User: The target is the chemotaxis protein CheW from Tolumonas: MLDVVSCHLPEIKKKEFPLDSSALSLFVFRLDDHLYALPLAAVERVTRAAAVTPVAHSASILQGVINVQGDLLPVINTRRMLSLPERELDIDDVFILIRNDQQRLVMIADAVHQVITTEASRIVPADHILSHNSPWQGLLVLDDGMVLIQDLAACMREFDEQIQTMPSKESLPHG

The starting design is an 80-residue minibinder: MERMYQKYRRRFEKLAEENGERAKEAVGLLVNLIRLLIDKGEATERLFRRIFNFLMEVFGVKDPRFRRIFEEFIREFRQN

A model of the two together, with the target as the first chain:
């Protein structure tokens, strides 16, 4: 079991991860009583929740924006994105700063659970054929629970498409 | 196996249409995961049951007809 403390402040460096796709590191977080995961490689930083500046427009999953060291980043309401019961931001919530080649954004979670390194063959993959932008990549079955793995690329595409199709709103910063 | 899968996929999807968007999401994941496990030769009743129970709970799907269809699927799967 990986040490949760070691996951709190990672800046992920791509160079040191193997080209072998059979090994996968997952960043596991909690919302309510359930566990979810993202590829560890996509996680730039994890911090405590802070005040989010609201943005007056219609992207339904956008909580607002936050300034991270001079960069204005969108904050995604993760509960709304996953159609979970909403609640007020709590001082004990965490912000997960996520990056790919094209954008940075922040997701909100109740807590960090752990980092897991596993073989891709142990993941029960989801079939994306039935849904163009399915938010799920698969399931990882643990001894004490299940982890629902998000398809982060699909989620980021969905967000980007929502911003691009808003005729009366200014574009949001992508990081 | 293909005919059995398609029969139960259609039944699940039809019921999900009656039960709203969260049920559609849960059923979409369920049928996709069942298909993938069958294709990989890793399908077991135990794993199907764990996945079904988990997805119904996470997505808040409460209509008991989903479990009835699932149990019929398991019985037919056992015979193959």
């Amino acid at each position: 079991m990986l040490d949760v403390v070691s996951c709190h402040l990672p800046e992920i460096k791509k160079k040191e991860f193997p080209l072998d796709s059979s090994a996968l590191s997952l960043f596991v977080f909690r919302l309510d009583d359930h566990l979810y995961a993202l590829p560890l490689a996509a996680v730039e930083r994890v911090t405590r929740a802070a005040a989010v500046t609201p943005v007056a427009h219609s992207a339904s999953i956008l909580q607002g924006v936050i300034n991270v060291q001079g960069d204005l980043l969108p904050v995604i309401n993760t509960r709304r994105m996953l159609s979970l019961p909403e609640r007020e931001l709590d001082i004990d919530d965490v912000f997960i700063l996520i990056r790919n080649d094209q954008q940075r954004l922040v997701m909100i979670a109740d807590a960090v659970h752990q980092v897991i390194t596993t073989e891709a063959s142990r993941i029960v993959p989801a079939d994306h054929i039935l849904s163009h932008n399915s938010p799920w990549q698969g399931l990882l079955v643990l001894d004490d629970g299940m982890v629902l793995i998000q398809d982060l690329a699909a989620c980021m595409r969905e967000f980007d498409e929502q911003i691009q199709t808003m005729p009366s709103k200014e574009s949001l910063p992508h990081g | 196996m293909e005919r059995m899968y398609q029969k139960y996929r259609r039944r699940f999807e039809k019921l999900a249409e009656e039960n709203g968007e969260r049920a559609k999401e849960a059923v979409g994941l369920l049928v996709n995961l069942i298909r993938l496990l069958i294709d990989k030769g890793e399908a077991t009743e135990r794993l199907f049951r764990r996945i079904f129970n988990f997805l119904m709970e996470v997505f808040g799907v409460k209509d008991p007809r989903f479990r009835r269809i699932f149990e019929e699927f398991i019985r037919e799967f056992r015979q193959n």

What is the site like?

Reply: CheW offers strands carrying His34, Tyr36, Leu139, Val141, Met146 and Leu148, beside loops that mix nonpolar Val124, Leu130 and Trp136 with polar Asp127 and Ser131. Every structure and effect on binding described here is computed, not measured.

User: Will Leu37Tyr let the binder engage the target more strongly?

Reply: No, it is predicted to engage about as strongly, so the start remains the working design. The mutation puts a larger, aromatic side chain on helix 2. Neither version can be placed reliably on CheW, so there are no contacts to interpret.

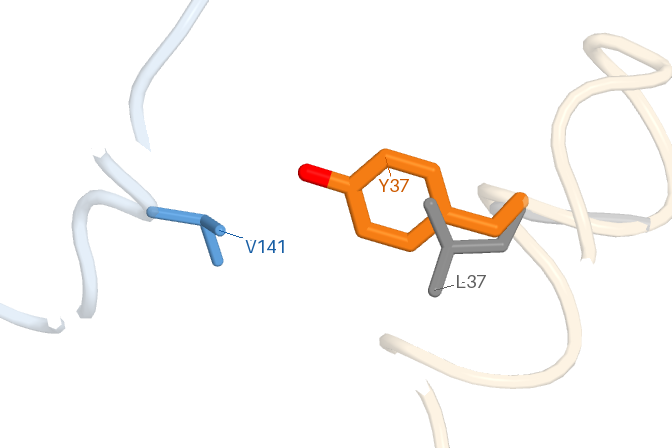
Leu37Tyr near target Val141, with the old binder overlaid on the new pose, the old side chain gray, the new one orange and target residues blue. The close-ups each come from a single predicted structure, whose polar contacts are dashed; the text follows the consensus of the predictions, so the two can differ.

User: Up, down, or flat: binding after Leu37Ile with Lys40Trp?

Reply: Down, by prediction, and the pair is dropped. On helix 2, one mutation changes the branching of a nonpolar side chain and the other trades a positive charge for a bulky ring. The pose stays uncertain, leaving the decline unexplained.

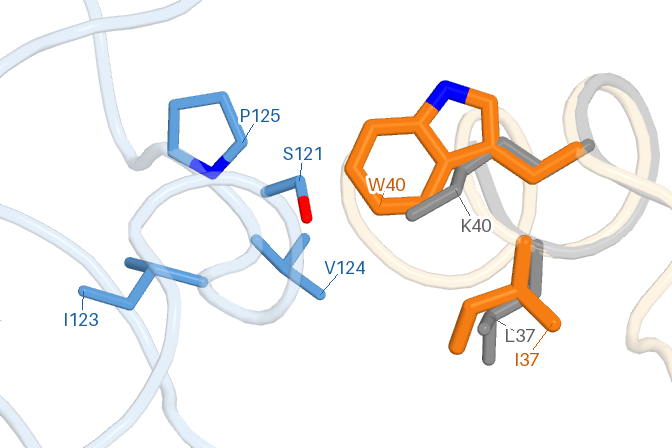
Leu37Ile and Lys40Trp with target Ser121, Ile123, Val124 and Pro125, the old binder overlaid on the new pose.

User: How does the design with Glu13Val and Lys24Leu fare against the working design?

Reply: It fares far better in the predictions, and both mutations are carried forward. The binder now has a defined pose. Val13 on helix 1 rests against target Leu130, while Leu24 on helix 2 grazes target Leu130 and Ser131. Replacing two charges with nonpolar groups plausibly suits that leucine, though neither mutation can be credited alone.

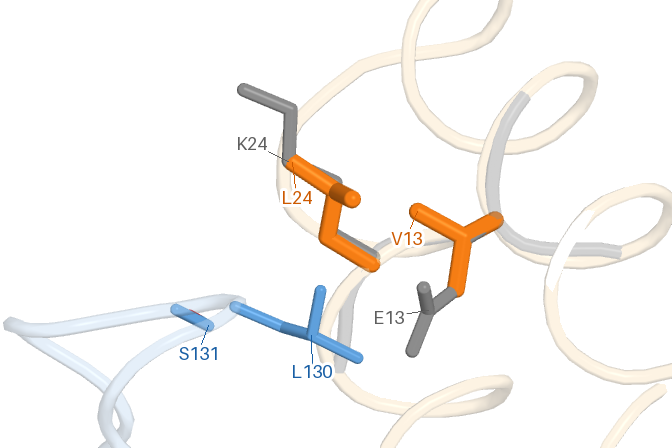
Glu13Val and Lys24Leu with target Leu130 and Ser131, the old binder overlaid on the new pose.

User: Is Ile51Val likely to make the binder stickier?

Reply: Yes, it is predicted to be far stickier, and Val51 joins the working design. On helix 3, Ile51 touches target Val141 and Met146. Valine, one carbon smaller, keeps the Met146 contact, and binder Arg50 gains a hydrogen bond to the backbone of target Asp143. Less bulk may let the helix settle more comfortably against the strands.

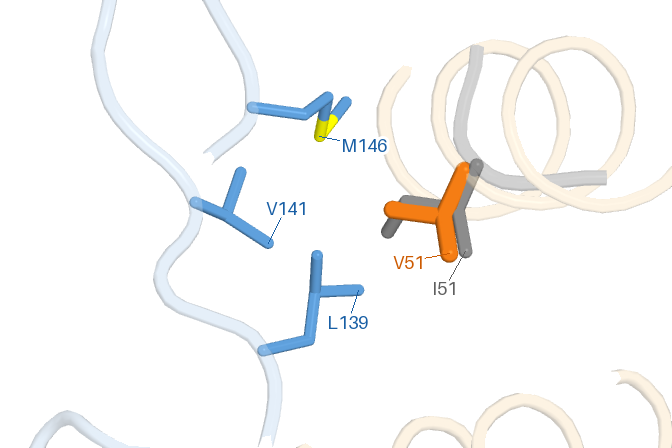
Ile51Val with target Leu139, Val141 and Met146.

User: Does Val51Trp with Val58His strengthen the binder's hold?

Reply: No, modelled binding gets much weaker, so both helix 3 valines stay. Trp51 reaches target Val141 as well as Met146. His58 keeps the contact with target His34, adds Tyr36 and Leu148, and hydrogen-bonds to that tyrosine. However, binder Arg50 loses its bonds to the backbone of target Leu142 and Asp143, and binder Phe54 leaves target Leu139. The added bulk may make new contacts at the expense of more valuable ones.

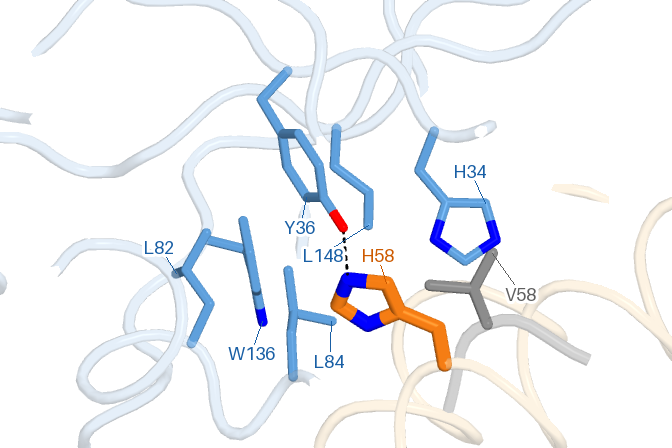
Val58His with target His34, Tyr36, Trp136 and Leu148.

User: Does the design with Glu21Arg and Phe59Val retain less affinity than the working design?

Reply: Yes, far less by prediction, and it is set aside. On helix 2, Glu21 hydrogen-bonds to target Ser131, whereas arginine bonds to the backbone of target Asn133. On helix 3, Phe59 lies against target Trp136 and Leu148, whereas valine makes no lasting contact. Binder Glu25 also loses its hydrogen bond to that tryptophan. Removing the ring is a plausible cost, but the charge reversal could matter too.

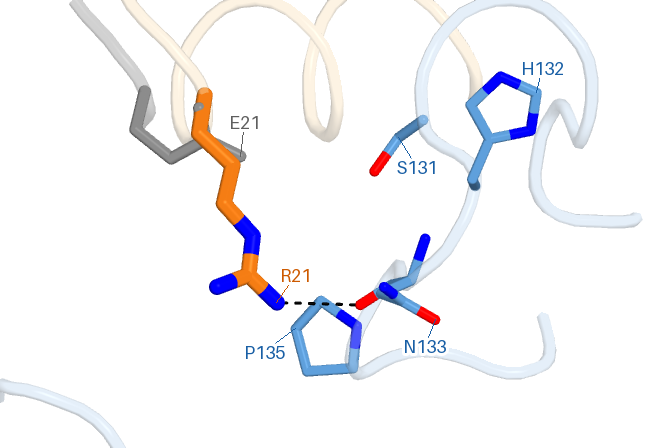
Glu21Arg with target Ser131, His132, Asn133 and Pro135.

User: Will Leu33Tyr make the binder engage more strongly?

Reply: No, computed binding is about the same, and the mutation is not kept. Leu33 on helix 2 meets target Val124, and tyrosine adds target Val141. Meanwhile, binder Leu36, Phe54 and Glu57 lose contact with target Val124, Leu139 and His34, respectively, so gain and losses may cancel.

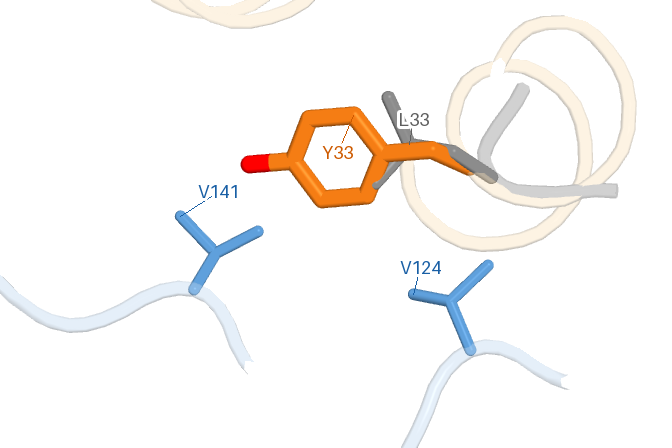
Leu33Tyr with target Val124 and Val141.

User: Is binding up, down, or flat after Val13Met with Leu29Ile?

Reply: Sharply down in the predictions, so neither is kept. Met13 touches target Leu130 as valine does. On helix 2, Leu29 sits against target Ala126 and Gly138, while isoleucine meets Ala126 and Leu139. Along that helix, binder Glu21 loses its hydrogen bond, and Glu25 and Leu36 lose packing contacts. Branching closer to the backbone may unseat the helix, although methionine could share the blame.

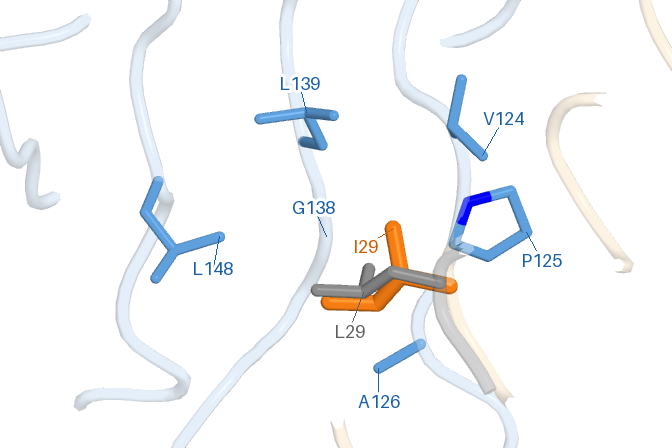
Leu29Ile with target Ala126, Gly138 and Leu139.

User: How does Glu21Phe with Arg50Leu fare?

Reply: Far worse, as modelled, and the working design stands. Phe21 lies along target Ser131, His132 and Ser134 but cannot make glutamate's hydrogen bond. Arg50 bonds to the backbone of target Leu142 and Asp143 and leans on Met146, while leucine only brushes that methionine. Losing polar anchors on two helices probably outweighs the new packing, though their shares cannot be separated.

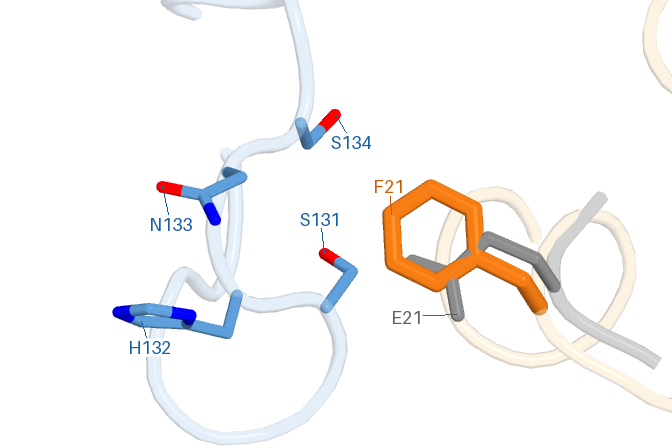
Glu21Phe with target Ser131, His132, Asn133 and Ser134.

User: Is Leu36Phe likely to make the binder stickier toward CheW?

Reply: No, predicted binding is essentially unchanged, and Leu36 stays on helix 2. The ring keeps leucine's contact with target Val124 and adds target Arg122, which also forms a salt bridge with binder Glu42. Binder Arg50 loses both hydrogen bonds to the target backbone, perhaps offsetting those gains.

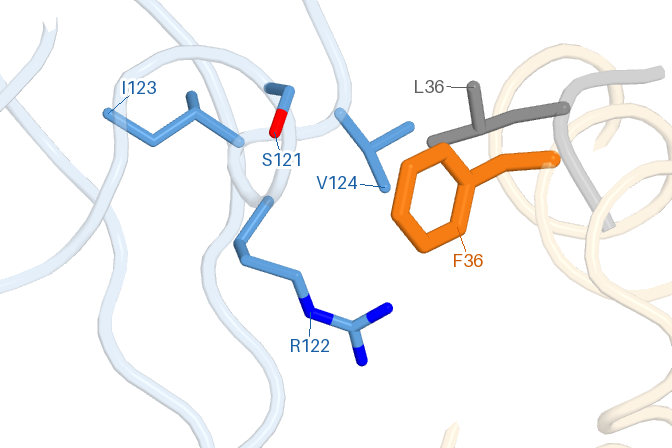
Leu36Phe with target Ser121, Arg122, Ile123 and Val124.

User: Do Asn32Tyr and Arg50His strengthen how the binder holds on?

Reply: No, binding is expected to be much weaker, and both are discarded. Asn32 on helix 2 hydrogen-bonds to the backbone of target Pro125, and Arg50 to that of target Leu142 and Asp143. With both replaced, no dependable pose emerges. Tyrosine and histidine can form hydrogen bonds, but their shapes may not suit these backbone partners. Either mutation could be responsible.

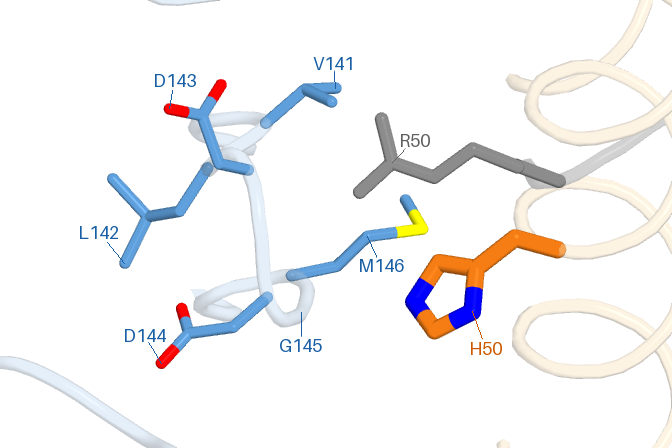
Arg50His with the target stretch from Val141 to Met146.

User: Does the Leu36Glu design retain less affinity?

Reply: No, its computed affinity is about the same, and the working design keeps leucine. Glutamate exchanges packing against target Val124 for glancing contacts with target Ser121, Ile123, Val124 and Pro125. Since leucine, phenylalanine and glutamate perform similarly, this position seems tolerant.

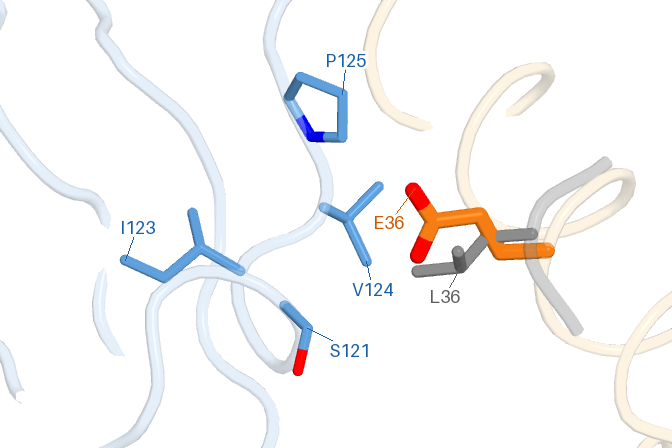
Leu36Glu with target Ser121, Ile123, Val124 and Pro125.

User: Will Glu25Val let the binder engage CheW more strongly?

Reply: No, far less strongly by prediction, so it is not adopted. Glu25 on helix 2 both rests against target Trp136 and hydrogen-bonds to it. Valine preserves only the packing, having no side-chain oxygen to accept a bond from the tryptophan's ring NH. As this is a single mutation, it suggests that the hydrogen bond matters.

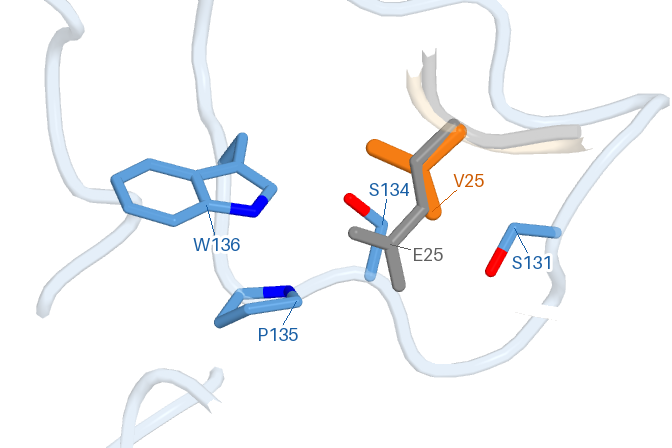
Glu25Val with target Ser131, Ser134, Pro135 and Trp136.

User: Up, down, or flat after Leu29Thr?

Reply: Predicted binding is far down, and Leu29 stays. Leucine covers target Ala126 and Gly138, whereas the threonine design has no reliable placement. Those small target residues probably leave room for a nonpolar side chain to fill. Threonine is shorter and polar, and like isoleucine it branches near the backbone, which helices tend to disfavor.

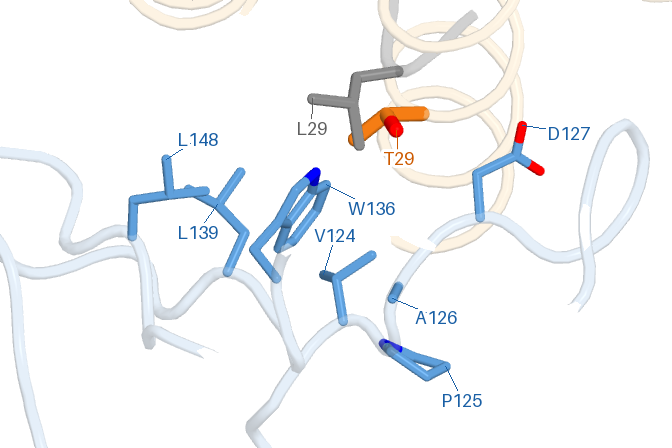
Leu29Thr with target Ala126, Trp136, Leu139 and Leu148.

User: How does Glu25Gln with Leu33Ala fare compared with the working design?

Reply: It fares better in the predictions and becomes the working design. Gln25 keeps both the packing and the hydrogen bond with target Trp136, without the charge. Ala33 still touches target Val124 despite its smaller size. Salt bridges appear from binder Arg9 to target Asp127 and from binder Glu42 to target Arg122, although binder Lys40 also comes near that arginine's like charge. Helix 2 may sit more favorably, but neither mutation is tested alone.

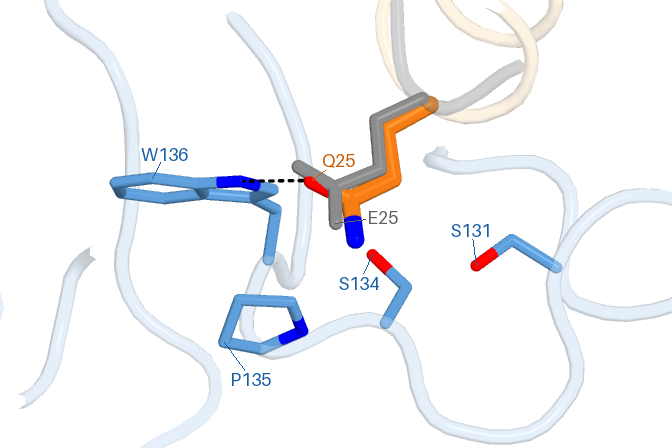
Glu25Gln with target Ser131, Ser134, Pro135 and Trp136.

User: Is Phe59Met likely to make the binder stickier?

Reply: No, modelled binding stays about level, and Phe59 remains. Methionine touches the same target residues, Trp136 and Leu148. Since the shorter valine loses those contacts, nonpolar reach may matter more here than an aromatic ring.

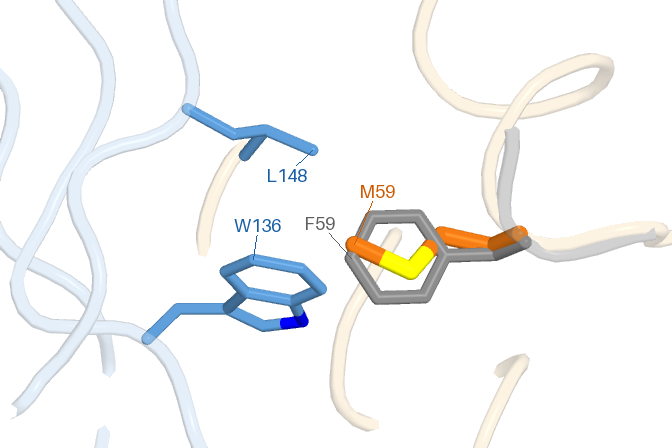
Phe59Met with target Trp136 and Leu148.

User: Which design comes out best overall?

Reply: The one carrying Glu13Val, Lys24Leu, Glu25Gln, Leu33Ala and Ile51Val. It has a confidently modelled interface and is predicted to bind far better than the start.

Its sequence is: MERMYQKYRRRFVKLAEENGERALQAVGLLVNAIRLLIDKGEATERLFRRVFNFLMEVFGVKDPRFRRIFEEFIREFRQN

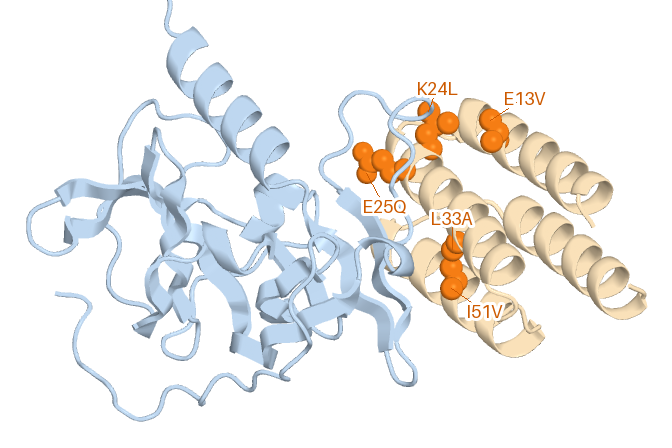
The whole final complex, with CheW pale blue, the binder pale orange and side chains that differ from the start as orange spheres.

User: What does this target want from a binder?

Reply: The predictions favor well-fitted nonpolar side chains surrounded by specific hydrogen bonds. Binder Val13 and Leu24 are favored as a pair near target Leu130. Position 29 suits leucine over target Ala126 and Gly138, position 51 a compact valine by target Met146, and position 59 phenylalanine or methionine against target Trp136 and Leu148.

For polar contacts, the predictions favor a hydrogen-bond partner for target Trp136 at binder position 25, best seen with Gln25 alongside Ala33. They also favor keeping binder Glu21 for target Ser131, Asn32 for the backbone of target Pro125, and Arg50 for the backbone of target Leu142 and Asp143, although those three are replaced only in paired mutations.

Binder position 36 is forgiving, and larger rings at 33 or 36 bring no predicted gain. The predictions argue against threonine at 29 and valine at 25 and, on evidence from pairs, against added bulk at 51 and 58 or a short side chain at 59. They give little reward for extra contacts that displace existing hydrogen bonds.